# Fitting a helical minibinder to a BrnT-like toxin

This site on a BrnT-like toxin from Loccivirinae poses a problem of mixed chemistry. The target's L22, V23, M24, V25, P47 and P92 offer nonpolar surface, while its R20, R48, R50 and R90 carry positive charge. A binder must cover the former while leaving the latter paired or solvated.

Target sequence: MREKLYHREIGFPAGFRPPRDLVMVSYSDHALNAAKDDRYGDMHLPPRMRLSDFDVIEIGVIGNRVSKILFRGELDDERDLCIVLIPNGRGPWKCKTVWINIRTDAHNTLNVAKYERV

Starting minibinder: QNWSFEDIKEYVEYLLREAKNKEDIEEVIEELKELRKNVKKGSEASKFLTKEIEELEKRLKELQ

Structure prediction before any mutation:
């Protein structure tokens, strides 16, 4: 079943509801290495995320299930954290990968033309 | 995992503040068990989570 990607203006798909606004985040070794090696410098990865503080940029869906969500939010004065989470109900949400966008680079990492409205 | 013990304590306090009924307590117990899977066995955080789970399970039994 193919993963379908949805545009940032959508928010969460109908029928999907995170159980809480504040979630703990578990980082894979890949995500930790990505954060350490990012060309825009080191980042301190948040152990907890308040989802409402982030913009939803992209949502991956397989069948009827949300498979991943790309969030973008403020890391510091000049940098945004881009973080891909796999939703995990009551447990910690799993971080698939991270990178930094410079605040003014709003569109470089996304191809919004690829996505459909849900 | 990059969670400090303080991060875990603050999150548990958040969960406990948000729990209003029996079903919420059941959900908190399940979430604490999942958090425990992500911390080092025998650690201070693991022991804290175990204590909290046991106390909530006792409270849940008393509500029946």
């Amino acid at each position: 079943m193919r993963e379908k990607l949805y545009h940032r203006e959508i928010g969460f798909p109908a029928g999907f509801r995170p159980p809480r606004d504040l979630v703990m985040v578990s980082y894979s070794d890949h995500a930790l290495n990505a954060a350490k090696d990012d060309r825009y410098g080191d980042m301190h990865l948040p152990p907890r995320m308040r989802l409402s503080d982030f913009d939803v940029i992209e949502i991956g869906v397989i069948g009827n299930r949300v498979s991943k969500i790309l969030f973008r939010g403020e890391l510091d004065d000049e940098r945004d954290l881009c973080i891909v989470l796999i939703p995990n109900g009551r447990g910690p949400w799993k971080c698939k990968t991270v990178w930094i966008n410079i605040r003014t680079d709003a569109h470089n990492t996304l191809n919004v033309a690829k996505y459909e409205r849900v | 995992q990059n969670w400090s013990f303080e991060d875990i304590k603050e999150y548990v306090e958040y969960l406990l503040r948000e729990a209003k009924n029996k079903e919420d307590i059941e959900e908190v117990i399940e979430e604490l068990k999942e958090l425990r899977k992500n911390v080092k066995k025998g650690s201070e955080a693991s022991k804290f989570l175990t204590k909290e789970i046991e106390e909530l399970e006792k409270r849940l039994k008393e509500l029946q």

All structures and binding effects described here are computed, not measured. Each variant is built on the current lead, initially the starting design, and compared with it.

## D7->F and Y11->D

This variant underperforms in silico by a wide margin. In the lead, binder D7 touches target P47, while Y11 covers target L22, V23, M24 and R48 and hydrogen-bonds to the L22 backbone. The variant has no reliable placement. Putting a charge against that largely nonpolar patch is plausibly costly, though either substitution could be responsible.

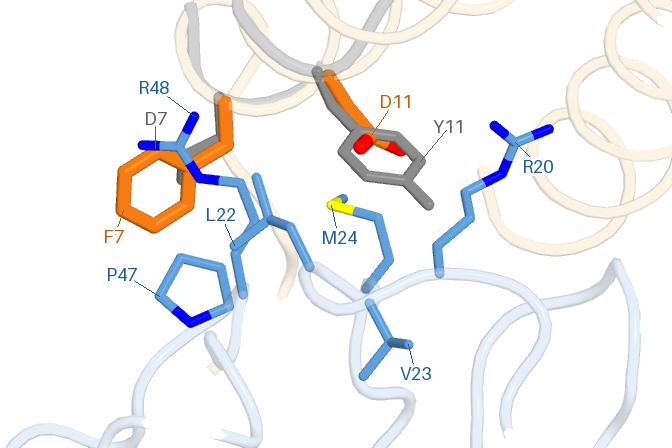
Y11->D and D7->F overlaid on the lead's pose near target L22, M24, P47 and R48, with old side chains gray, new ones orange and target residues blue. Throughout, dashed lines are the polar contacts of just the one model drawn; the text counts only contacts that most of the models share.

## N2->F, Y14->F, E34->I and L35->A

Together these underperform in silico, and the binding mode becomes uncertain. The original binder residues graze target Y27 and contact L22, G91 and M24, respectively. Alanine may leave M24 less covered, but its effect is not isolated.

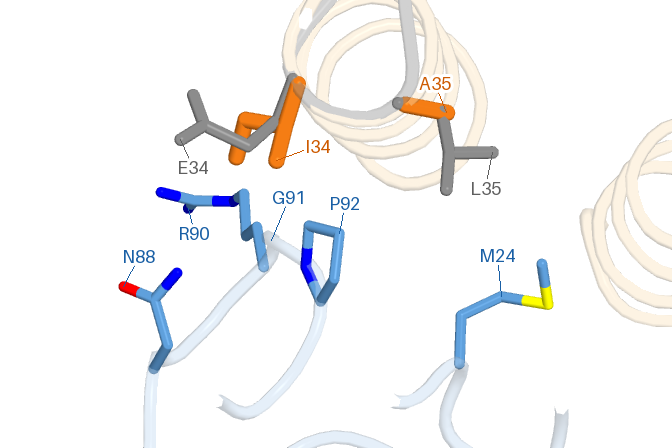
E34->I and L35->A overlaid on the lead's pose near target M24, G91 and P92.

## D7->E

Alone, this substitution underperforms in silico. Binder D7 rests against target P47, whereas the glutamate variant cannot be placed with confidence. Since the charge is unchanged, side-chain length may matter here.

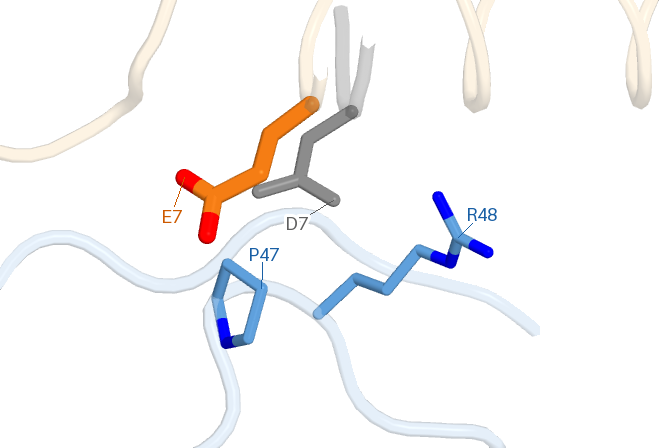
D7->E beside target P47 and R48.

## D7->N, I8->E, E27->V and E30->Q

The combination underperforms heavily in silico and yields no dependable pose. Valine cannot keep binder E27's salt bridge to target R90, and glutamate brings charge to where I8 brushes target M24. Either could hurt, as could altering D7 beside target P47 or E30 at the edge of R90.

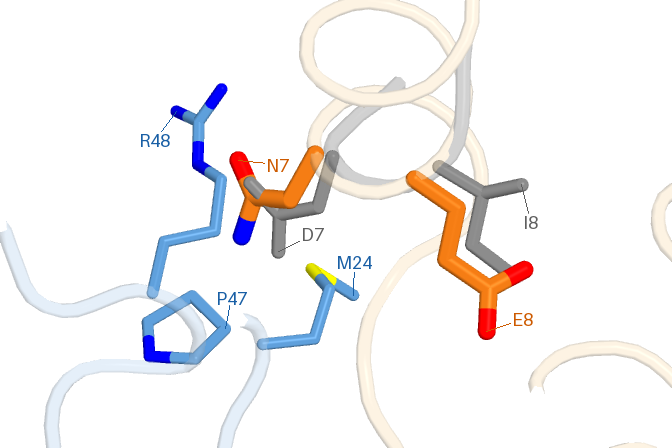
D7->N and I8->E overlaid on the lead's pose near target M24, P47 and R48.

## D7->W and L35->I

In silico, the pair falls far below the current lead, with its docking unresolved. Tryptophan adds considerable bulk where binder D7 meets target P47. Isoleucine, branched close to the backbone, may fit target M24 less well than leucine.

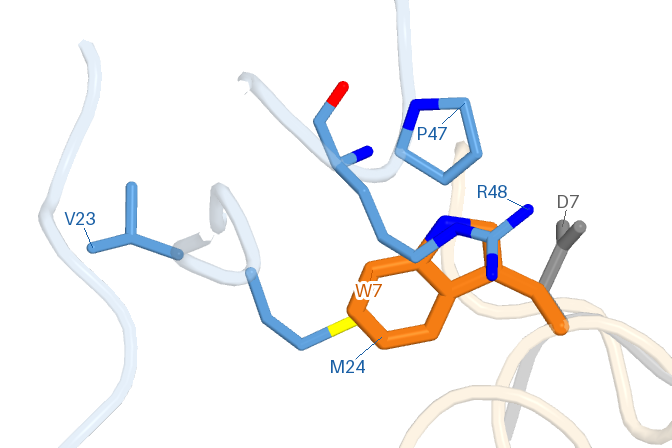
D7->W overlaid on the lead's pose near target P47 and R48.

## W3->L, E10->L, Y14->V and E30->W

This set underperforms severely in silico and has no trustworthy pose. Binder W3 spans target M24, V25, S26, P47 and P92 and hydrogen-bonds to the V25 backbone. Leucine offers neither that breadth nor a side-chain donor. The other substitutions remove the acid paired with target R48 and alter residues beside L22 and R90, so the cause remains open.

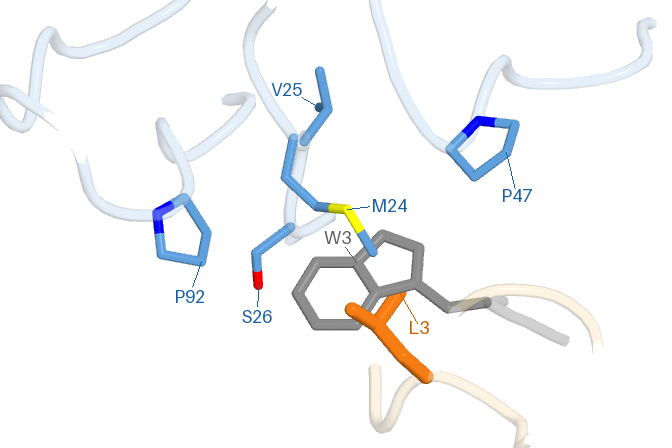
W3->L among target M24, V25, S26, P47 and P92.

## N38->D

The aspartate variant underperforms in silico, and its position on the target is uncertain. Binder N38 only skims target P92, which explains little. A negative charge may be poorly suited to this nonpolar neighbor.

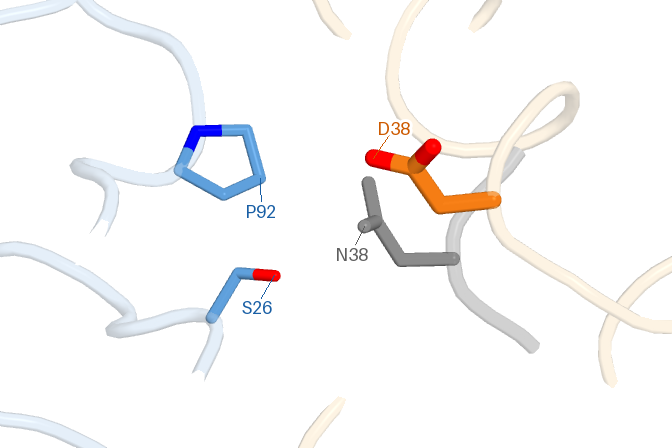
N38->D near target S26 and P92.

## Q1->H and E34->K

These two underperform sharply in silico, leaving no credible pose. In the lead, binder Q1 hydrogen-bonds to target S26, and E34 lies against G91. Lysine reverses a charge near target R90, making repulsion one possible cause.

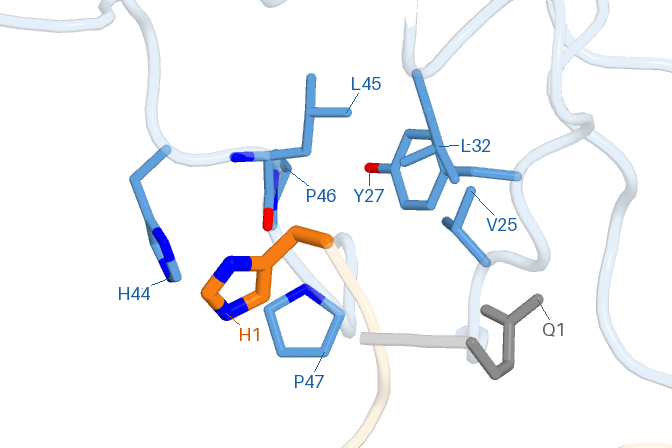
Q1->H overlaid on the lead's pose near target V25, Y27 and P47.

## Y14->H and E30->I

The variant runs about level with the current lead in silico and is not adopted. Binder H14 contacts target L22 as tyrosine does, suggesting that tyrosine is not essential there. I30 meets target R90 more fully than glutamate, without net benefit.

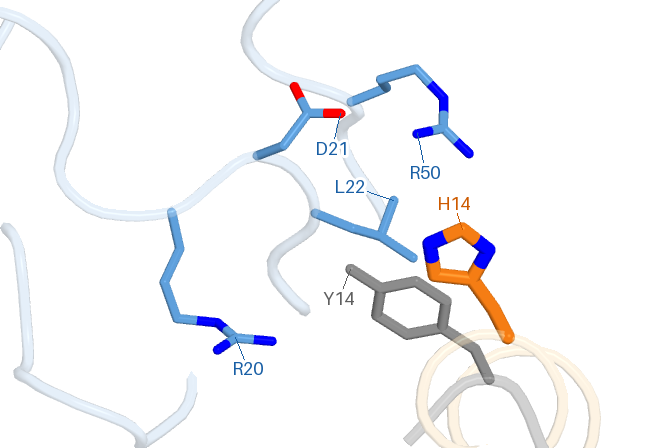
Y14->H near target R20, D21, L22 and R50.

## N2->R

By itself, arginine underperforms greatly in silico and leaves the complex ill-defined. Binder N2 makes only glancing contact with target Y27, so the contacts do not explain the loss. A long cation may be unwelcome near this basic surface.

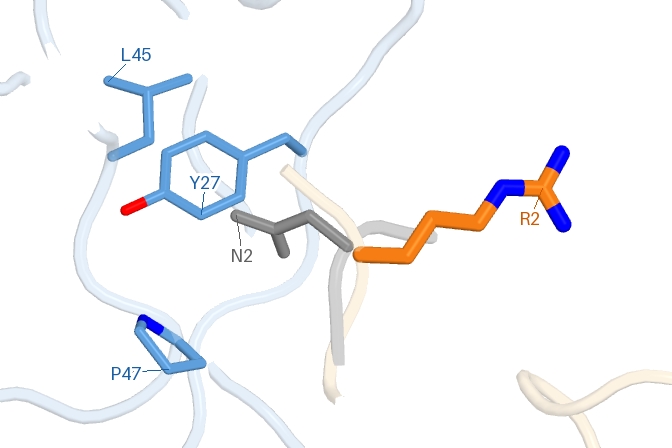
N2->R overlaid on the lead's pose near target Y27, L45 and P47.

## W3->Y and E18->R

This pair outperforms the starting design in silico by a wide margin and becomes the current lead. Binder Y3 gives up target S26 but keeps M24, V25, P47, P92 and the V25 backbone hydrogen bond. Neither residue at binder position 18 touches the target consistently.

Elsewhere, binder D7 leaves target P47 for a salt bridge with R48. Binder Y11 loses contact with R48 and switches its hydrogen bond from the target's L22 backbone to R20. This rearrangement may underlie the gain, which cannot be assigned to either substitution alone.

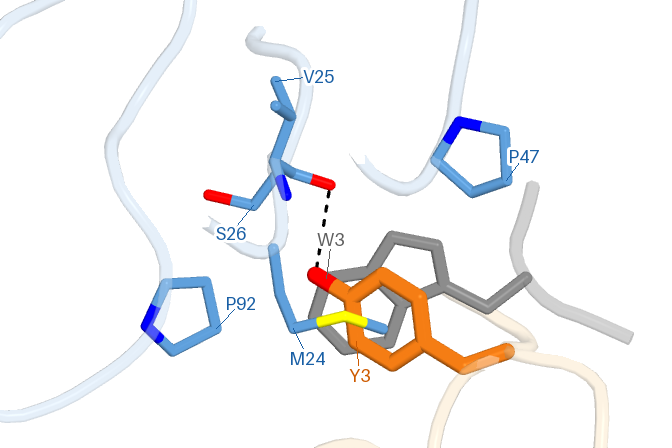
W3->Y among target M24, V25, S26, P47 and P92.

## Y14->E and E31->S

The variant outperforms the current lead in silico and replaces it. Binder Y14 lies against target D21 and L22, hydrogen-bonding to the D21 backbone. E14 keeps the L22 contact and forms salt bridges with target R48 and R50, a charge match that plausibly helps. Binder S31 replaces glutamate's salt bridge to target R20 with a hydrogen bond and loses contact with G91.

Binder D7 returns from target R48 to P47, which Y3 releases, while Y11 regains R48 and L15 reaches L22.

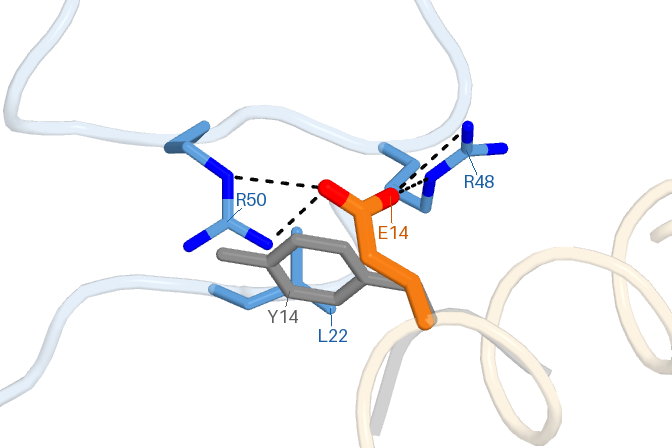
Y14->E beside target L22, R48 and R50, with the old binder overlaid on the new pose.

## Y11->Q and E27->D

In silico, this variant underperforms badly and has no well-defined pose. Glutamine lacks the ring that binder Y11 spreads over target L22, V23, M24 and R48. Aspartate may be too short to preserve E27's salt bridge to target R90.

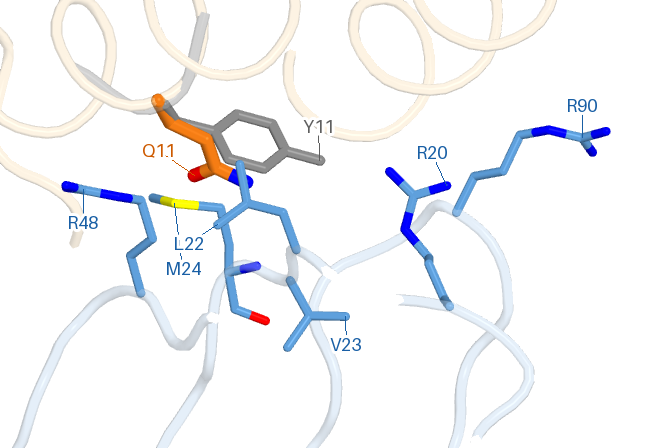
Y11->Q overlaid on the lead's pose near target R20, L22, V23, M24 and R48.

## L15->F, R18->T, E27->I and E30->D

The group underperforms by a large margin in silico, with no reliable docking. Phenylalanine may crowd target L22, which binder L15 contacts, and isoleucine forfeits the salt bridge to target R90, which E30 also touches. Threonine removes the like-charge contact of binder R18 with target R50, but any relief is not evident.

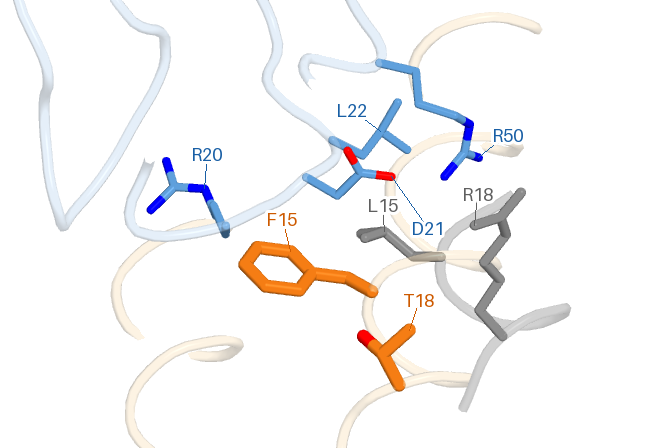
L15->F and R18->T near target R20, D21, L22 and R50.

## N38->H

Histidine outperforms asparagine in silico and is carried forward. Both residues contact target P92 in these models, while binder E34 loses its contact with target G91. A flat, largely neutral ring may suit proline better than an amide or the carboxylate tried earlier.

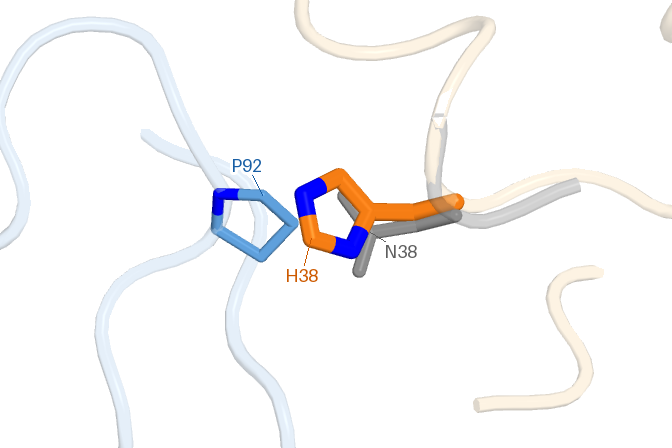
N38->H beside target P92.

## I8->V

The substitution makes little difference in silico, and the current lead stays. Valine loses binder I8's faint contact with target M24, and Y11 slips off target R48. Neither contact appears decisive here.

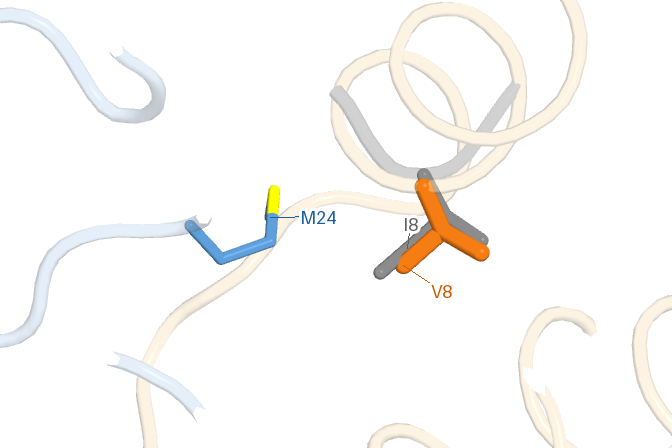
I8->V near target M24.

## E10->A and E34->Q

The pair roughly matches the current lead in silico and is not kept. Alanine gives up binder E10's salt bridge to target R48, while Q34 retains target R90 and adds G91. Binder Y3 loses target P92, and Y11 and E27 lose their polar links to target R20. Binder E14, also paired with R48 in the lead, may make E10 dispensable.

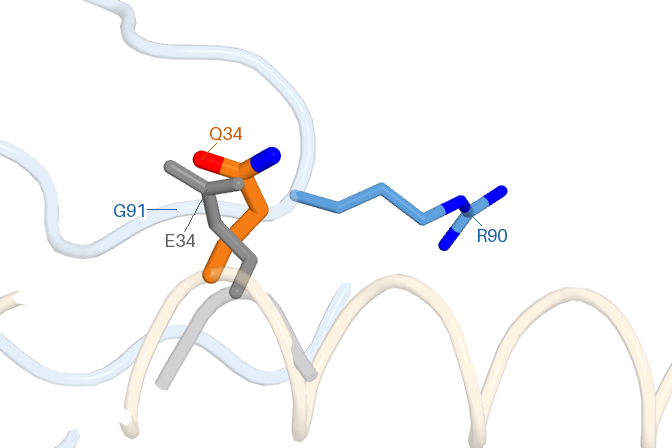
E34->Q beside target R90 and G91.

## Y3->W, F5->L, E10->A and E30->D

This combination outperforms the current lead in silico and takes its place. Binder W3 recovers target S26 and P47 while keeping tyrosine's contacts, including the V25 backbone hydrogen bond. Position 5 stays clear of the target, A10 drops the salt bridge to target R48, and D30 draws back from R90.

Binder E34 regains target G91, while Y11 and E27 lose their polar links to target R20 and R18 its salt bridge to D21. Broader coverage by tryptophan may offset these losses, though no variant tests it alone.

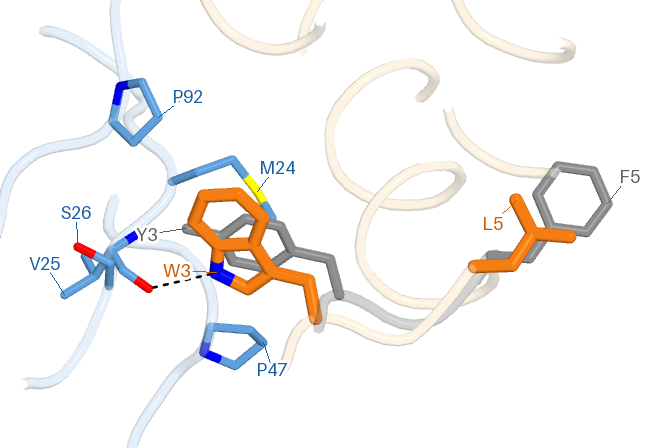
Y3->W and F5->L, with target M24, V25, S26, P47 and P92.

## What the target wants from a binder

The last variant is the best overall and far outperforms the starting design in silico, with a confidently predicted interface. It carries F5->L, E10->A, Y14->E, E18->R, E30->D, E31->S and N38->H.

Final sequence: QNWSLEDIKAYVEELLRRAKNKEDIEEVIDSLKELRKHVKKGSEASKFLTKEIEELEKRLKELQ

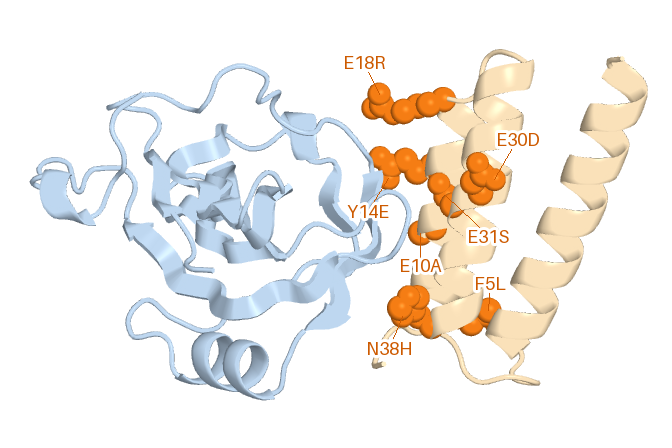
The final complex, with the target pale blue, the binder pale orange and side chains that differ from the start as orange spheres.

The predictions favor an aromatic hydrogen-bond donor, tryptophan or tyrosine, at binder position 3 against target M24, V25 and P92. Binder Y11 covers target L22 through M24, flanked by leucines at 15 and 35. Glutamates at binder position 14, facing target R48 and R50, and at 27, facing R90, supply the complementary charge. Histidine is preferred at 38 beside target P92, and a short aspartate at 7 beside P47.

The clearest choices to avoid, each tested alone, are arginine at binder position 2, glutamate at 7 and aspartate at 38. Replacing Y11 or E27 also looks unfavorable in the predictions, although that evidence comes only from combined substitutions.